A tyrosine on a helix of the target, with a phenylalanine roughly one turn away and a valine one turn in the other direction, marked the site studied here. The target was a RelE/StbE family mRNA interferase toxin from a type II toxin-antitoxin system of the Microgenomates group, and the binder was a nanobody. All structures and outcomes below came from computation, not from experiment.

Target sequence: MLKIKNTGRFDKEYRLLVQDNPELAGLVTKQVELFVKNPKDTRIRNHKLTKSMLGKWAFGVTGDIRIVYEWQGKNVVRFLAIGGHSEVYN

Starting nanobody: EVQLVESGGGLVQPGGSLRLSCAASDYTLSVNPMGWYRQAPGKGREFVAAIYLFGVTSYADSVKGRFTISRDNSKNTVYLQMNSLRAEDTAVYYCAAWGLANPGDIYWGQGTQVTVSS

Folding the sequences together gives this model.
Amino acid sequence: MLKIKNTGRFDKEYRLLVQDNPELAGLVTKQVELFVKNPKDTRIRNHKLTKSMLGKWAFGVTGDIRIVYEWQGKNVVRFLAIGGHSEVYN
Amino acid sequence: EVQLVESGGGLVQPGGSLRLSCAASDYTLSVNPMGWYRQAPGKGREFVAAIYLFGVTSYADSVKGRFTISRDNSKNTVYLQMNSLRAEDTAVYYCAAWGLANPGDIYWGQGTQVTVSS
């Protein structure tokens, strides 16, 4: 079973996103469930990142909102950031 | 299908406390967000508190420091501990859950009346 750990940055960003957009909370939950069930599910567009983000991954929540994460072992991931393109890659 | 059953409402004096409960059925994933809204007569529903993925919580400014949302380890019950109640907290309180099958759908309970008599 895939175990998820969060950073403080992820927790803050997630809270701000759902505080102002509660419908987004349902979408995040659905995409995280797809990810946990099968990270290779094409509906989440999971992919490796490059350049300054080498070793990290992202999957989509909406067309713009994505979750950035890293593997911390065989069955453990750490969620690093959530947000739009301009917010998560810096 | 998700069904939400609220309990714990009632009549209380200003400064008093109440604990609301919301039991969810058919909620198969503990990461689904749940929360509380309230509606006073003649007004729209307003956000009160929510508990999201990984235990992240959010509160309306009007209740911060007085209300605490929590989730039972069984993952099917959410609580709202309401302390230092005021007349303006009088409302029907609704449990809410965000849908899995149709993202953006909100499921509502029947509501429970909280009355703070001044």

Residues were numbered sequentially along each chain, without an antibody numbering scheme. In the starting model, the binder's CDR2 covered the target's Y14 and reached I4 and F79 on the strands, while CDR1 and CDR3 lay along the target from P22 to E33. Each variant carried one or two swaps and was compared with the reference, the best design up to that point. A swap was carried forward only if its variant became the new reference.

Following P33F in CDR1, the complex showed impaired predicted binding. The binder's proline had rested against the target's A25 and T29, and the variant could not be placed with confidence. A phenylalanine ring may have been too bulky for a spot so close to the helix.

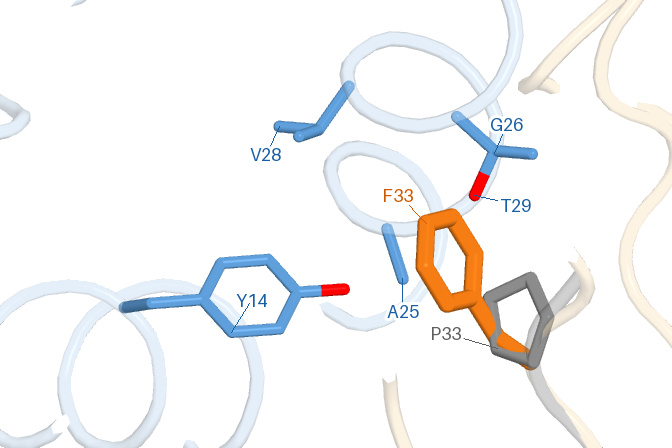
P33F laid onto the reference pose near the target's A25 and T29, with the old side chain gray, the new one orange and target residues blue. These views use one predicted model apiece and draw its polar contacts as dashes; the discussion ignores those that don't recur across predictions.

Against the reference, V56H in CDR2 together with P103L in CDR3 was predicted to leave the nanobody a poorer binder. V56 had touched the target's Y14 and R15, and P103 its L27 and K30. No reliable pose emerged, and either the more polar histidine or the loss of proline's rigidity could have been responsible.

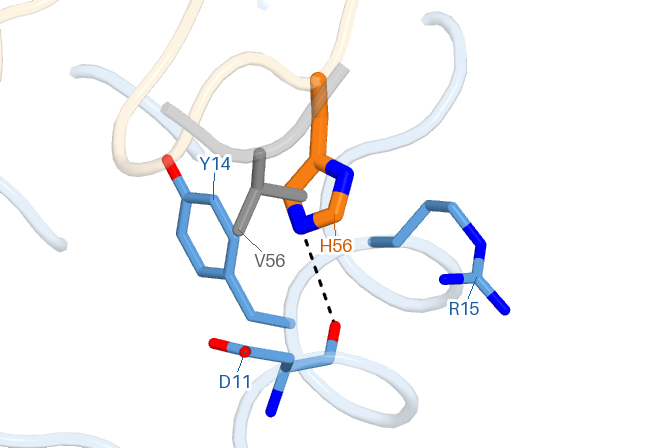
V56H beside the target's D11, Y14 and R15.

The L53I variant in CDR2 was modelled to bind more weakly than the reference. Leucine had lain against the target's Y14 and V32, whereas the isoleucine variant had no dependable placement. The two side chains are equal in size and similarly hydrophobic, but isoleucine branches nearer the backbone, so shape probably mattered here.

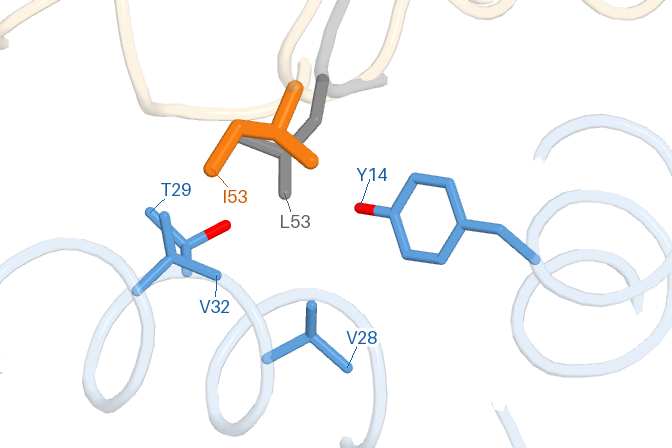
L53I among the target's Y14, V28, T29 and V32.

Put simply, V31Q in CDR1 with F54E in CDR2 was expected to make the binder stick less tightly. V31 had touched the target's E33, and F54 had filled a largely nonpolar patch formed by I4, N6, F10 and F79. The variant's pose was uncertain. Burying a carboxylate in that patch would be costly, although the two swaps could not be judged separately.

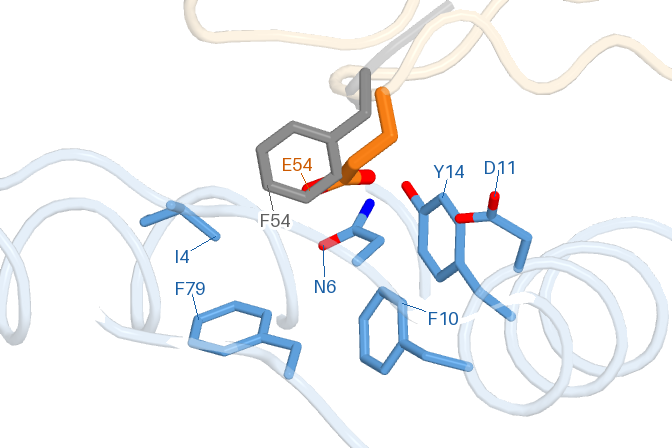
F54E laid onto the reference pose near the target's I4, N6, F10 and F79.

The binder with V56I and T57I, both in CDR2, was a stronger predicted hit and became the reference. I56 kept valine's contacts with the target's Y14 and R15 and also reached D11. Position 57 still hydrogen-bonded to R15 through its own backbone, an interaction that needs no threonine hydroxyl. In CDR3, W98 shifted its packing from the target's P22 to A25. The longer side chain at 56 offered a plausible explanation, but the gain belonged to the pair.

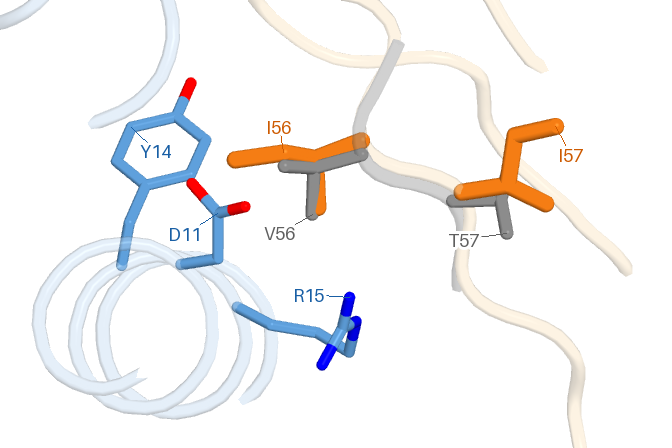
V56I and T57I alongside the target's D11, Y14 and R15.

Following L53S, predicted binding was impaired. In the updated reference, L53 sat against the target's T29 and V32, and with serine the model found no convincing pose. Serine is short and polar, and together with the isoleucine result this suggested that the position needed both the reach and the shape of leucine.

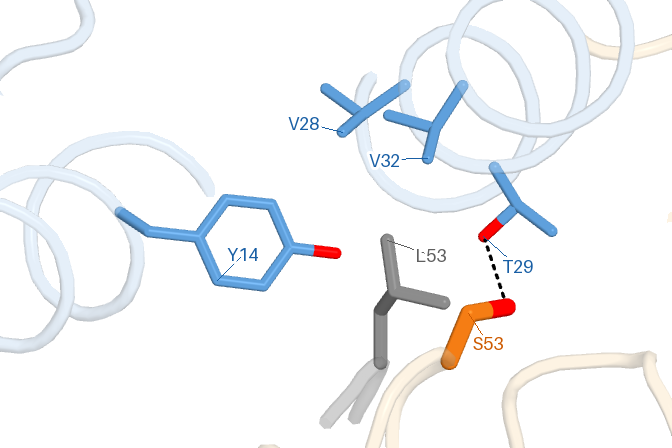
L53S near the target's Y14, T29 and V32.

Against the reference, S58P in CDR2 was predicted to give a poorer binder. The serine had only grazed the target's R15 and Q19, yet the variant could not be positioned reliably. Those faint contacts did not explain the loss. Proline, which restricts the backbone and removes its amide hydrogen, may have distorted this stretch of the binder.

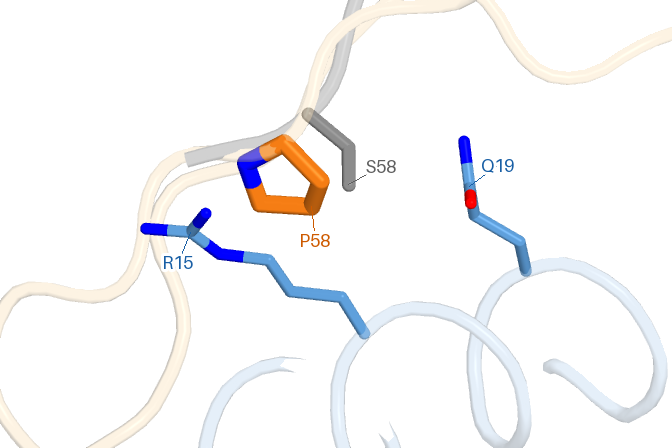
S58P next to the target's R15 and Q19.

The Y52I variant in CDR2 was computed to bind more tightly and took over as the reference. Tyrosine had touched the target's Y14, V18 and A25, and isoleucine kept Y14 and V18 while giving up A25. Elsewhere on the binder, framework F47 met the target's P22, and S58 gained contact with V18 and a hydrogen bond to the backbone of R15. The smaller hydrophobic side chain apparently let its neighbours settle closer.

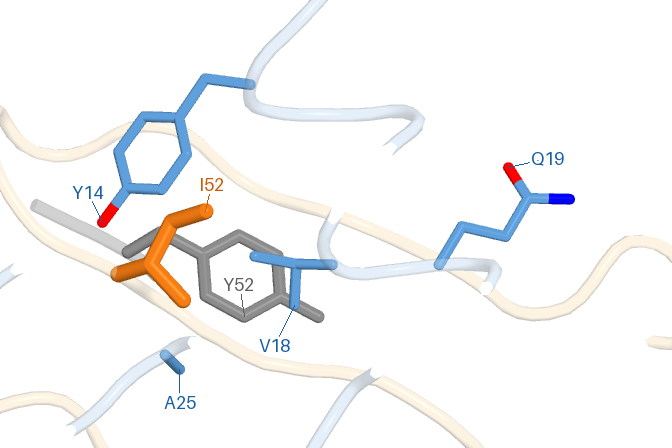
Y52I facing the target's Y14, V18 and A25.

P33N was expected to make the binder stick less tightly. Asparagine replaced proline's packing against the target's A25 and T29 with a hydrogen bond to T29. The binder's Y37 and I106 picked up the target's P22, and P103 reached G26, but F47 left P22, L53 left T29, and the backbone bond from I57 to R15 disappeared. The new polar contact seemed a poor trade for the original fit.

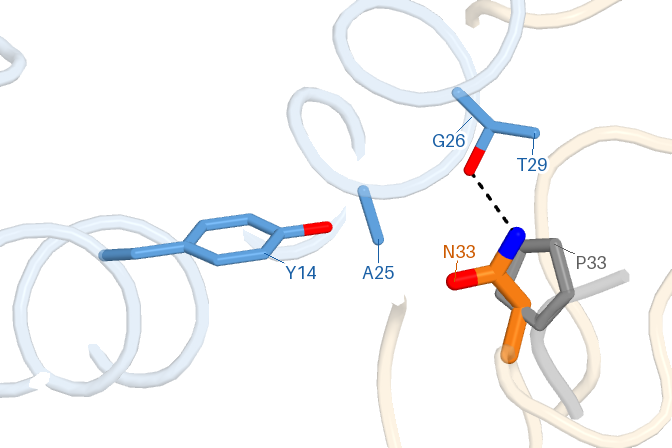
P33N near the target's A25, G26 and T29.

The binder with L100A in CDR3 was a weaker predicted hit than the reference. Leucine had leaned on the target's T29, while alanine merely brushed K30. The binder's P103 gained contact with G26, but I57 again lost its bond to R15. A methyl group was probably too short to support the loop against the helix.

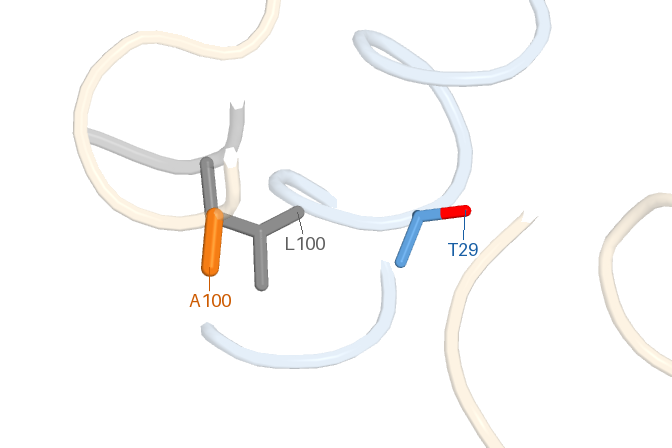
L100A opposite the target's T29.

Following I52E, the complex showed severely impaired predicted binding. Isoleucine had nestled against the target's Y14 and V18, and the glutamate variant yielded no trustworthy pose. Tyrosine and isoleucine could both cover that hydrophobic surface, whereas a charged group would likely have lost its surrounding water with little in return.

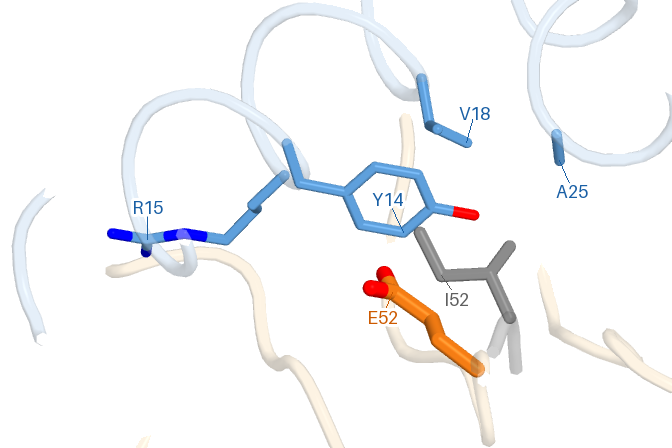
I52E beside the target's Y14, R15 and V18.

Against the reference, F54L with I56P was predicted to leave the nanobody a far poorer binder. F54 had contacted the target's I4, N6, F10, Y14 and F79, and I56 had covered D11, Y14 and R15. The variant had no secure placement. Leucine offered less surface than the ring and proline could have bent CDR2, but their separate effects remained unknown.

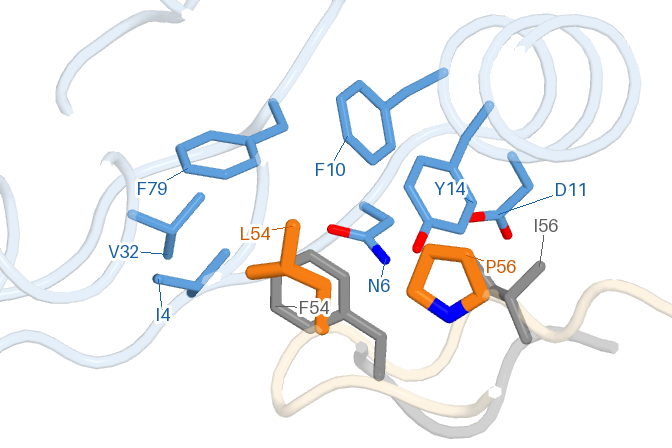
F54L and I56P near the target's I4, F10, D11, Y14 and F79.

The S58R variant was modelled to bind much more weakly than the reference. By now the serine lay against the target's R15 and V18 and hydrogen-bonded to the backbone of R15 and Q19. With arginine, the pose could not be established. A long, positive side chain probably crowded this close approach, and may also have been repelled by R15.

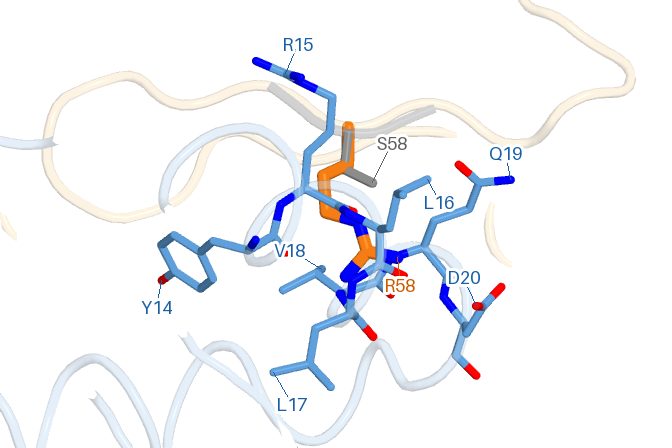
S58R laid onto the reference pose near the target's R15, V18 and Q19.

Put simply, S58V was predicted to make the binder stick far more tightly, and this variant became the reference. Valine gave up serine's hydrogen bonds and packed against the target's R15, V18 and Q19. The binder also lost a bond from K64 to Q19 and the contact of P103 with K30. A compact nonpolar group seemingly suited V18 and the carbon portions of R15 and Q19 well enough to outweigh those losses, without proline's constraint or arginine's bulk.

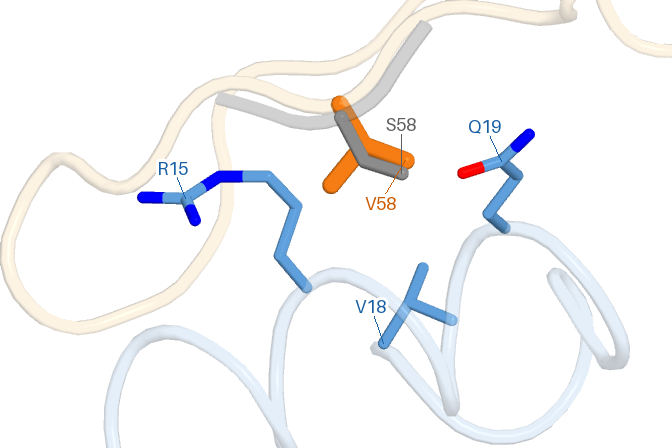
S58V against the target's R15, V18 and Q19.

The binder with P33N, now made on the valine-bearing reference, was a far weaker predicted hit. Asparagine again exchanged packing on the target's A25 and T29 for a hydrogen bond to T29. The binder's I52 gained A25 and P103 regained K30, while L100 lost G26. With phenylalanine disfavored and asparagine disfavored in both backgrounds, the position appeared to prefer a small, rigid, nonpolar residue.

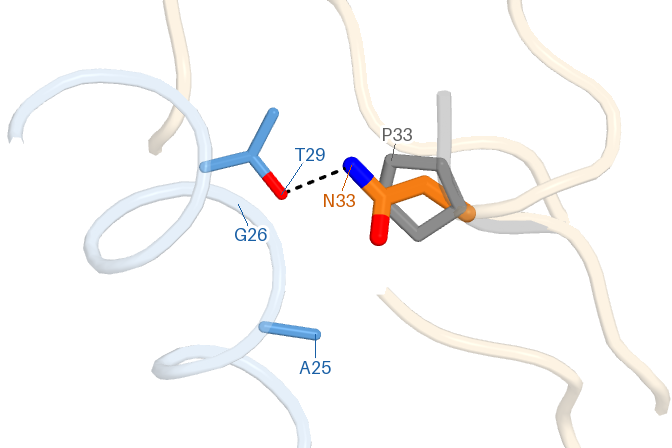
P33N beside the target's A25, G26 and T29.

Following F54S, predicted binding was greatly impaired. Of the patch that phenylalanine had filled, serine only skimmed the target's I4, and the whole binder shifted. Its F47 moved from the target's P22 to R15 and V18, and Y37 bonded to the backbone of V18, while P33 left A25 and I52 left V18. Made on its own, this swap pointed to the ring at 54 as an anchor for the pose.

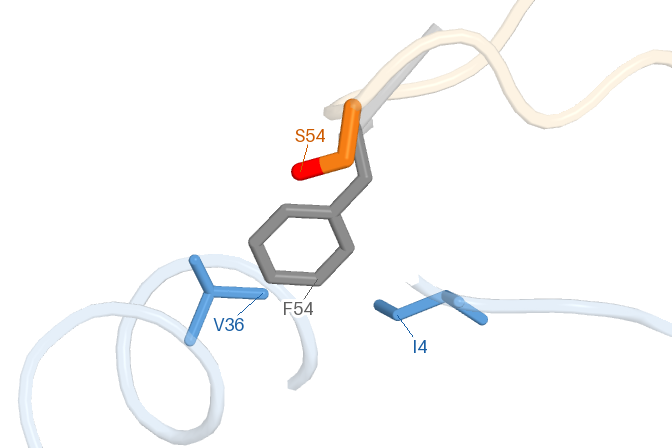
F54S, with the previous binder laid onto the new pose, near the target's I4 and V36.

The best design overall was the S58V variant, which also carried Y52I, V56I and T57I. It had a confidently modelled interface and was predicted to bind far better than the starting nanobody.

Final nanobody: EVQLVESGGGLVQPGGSLRLSCAASDYTLSVNPMGWYRQAPGKGREFVAAIILFGIIVYADSVKGRFTISRDNSKNTVYLQMNSLRAEDTAVYYCAAWGLANPGDIYWGQGTQVTVSS

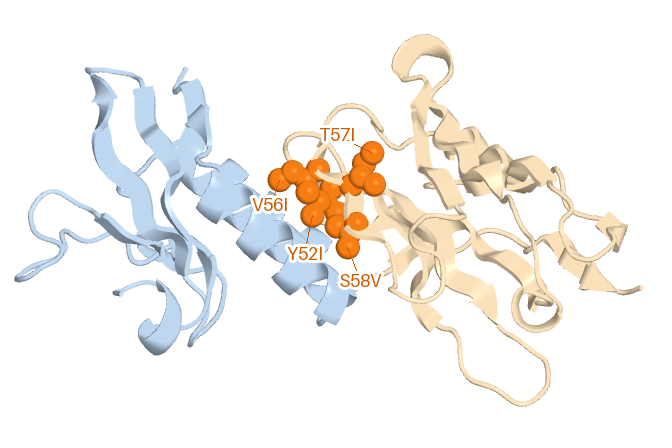
The whole final complex, with the target pale blue, the binder pale orange and the side chains changed from the start as orange spheres.

For this target, the predictions favored a closely fitted, hydrophobic CDR2 around the target's Y14. That meant phenylalanine at binder position 54 for the patch of I4, F10 and F79, leucine at 53 toward T29 and V32, isoleucine at 52 against Y14 and V18, and valine at 58 against R15, V18 and Q19. Isoleucines at 56 and 57 were favored as a pair, with 57 holding R15 through its backbone. Along the target's P22 to T29 stretch, the models preferred the binder's P33 and L100, while W98 and F47 supplied contacts that were never tested by a swap. They disfavored charge at 52 or 58, proline at 58, a bulky or polar residue at 33, a different branching at 53, and shrinking 53, 54 or 100. At both 33 and 58, snug nonpolar packing was predicted to serve better than a side-chain hydrogen bond.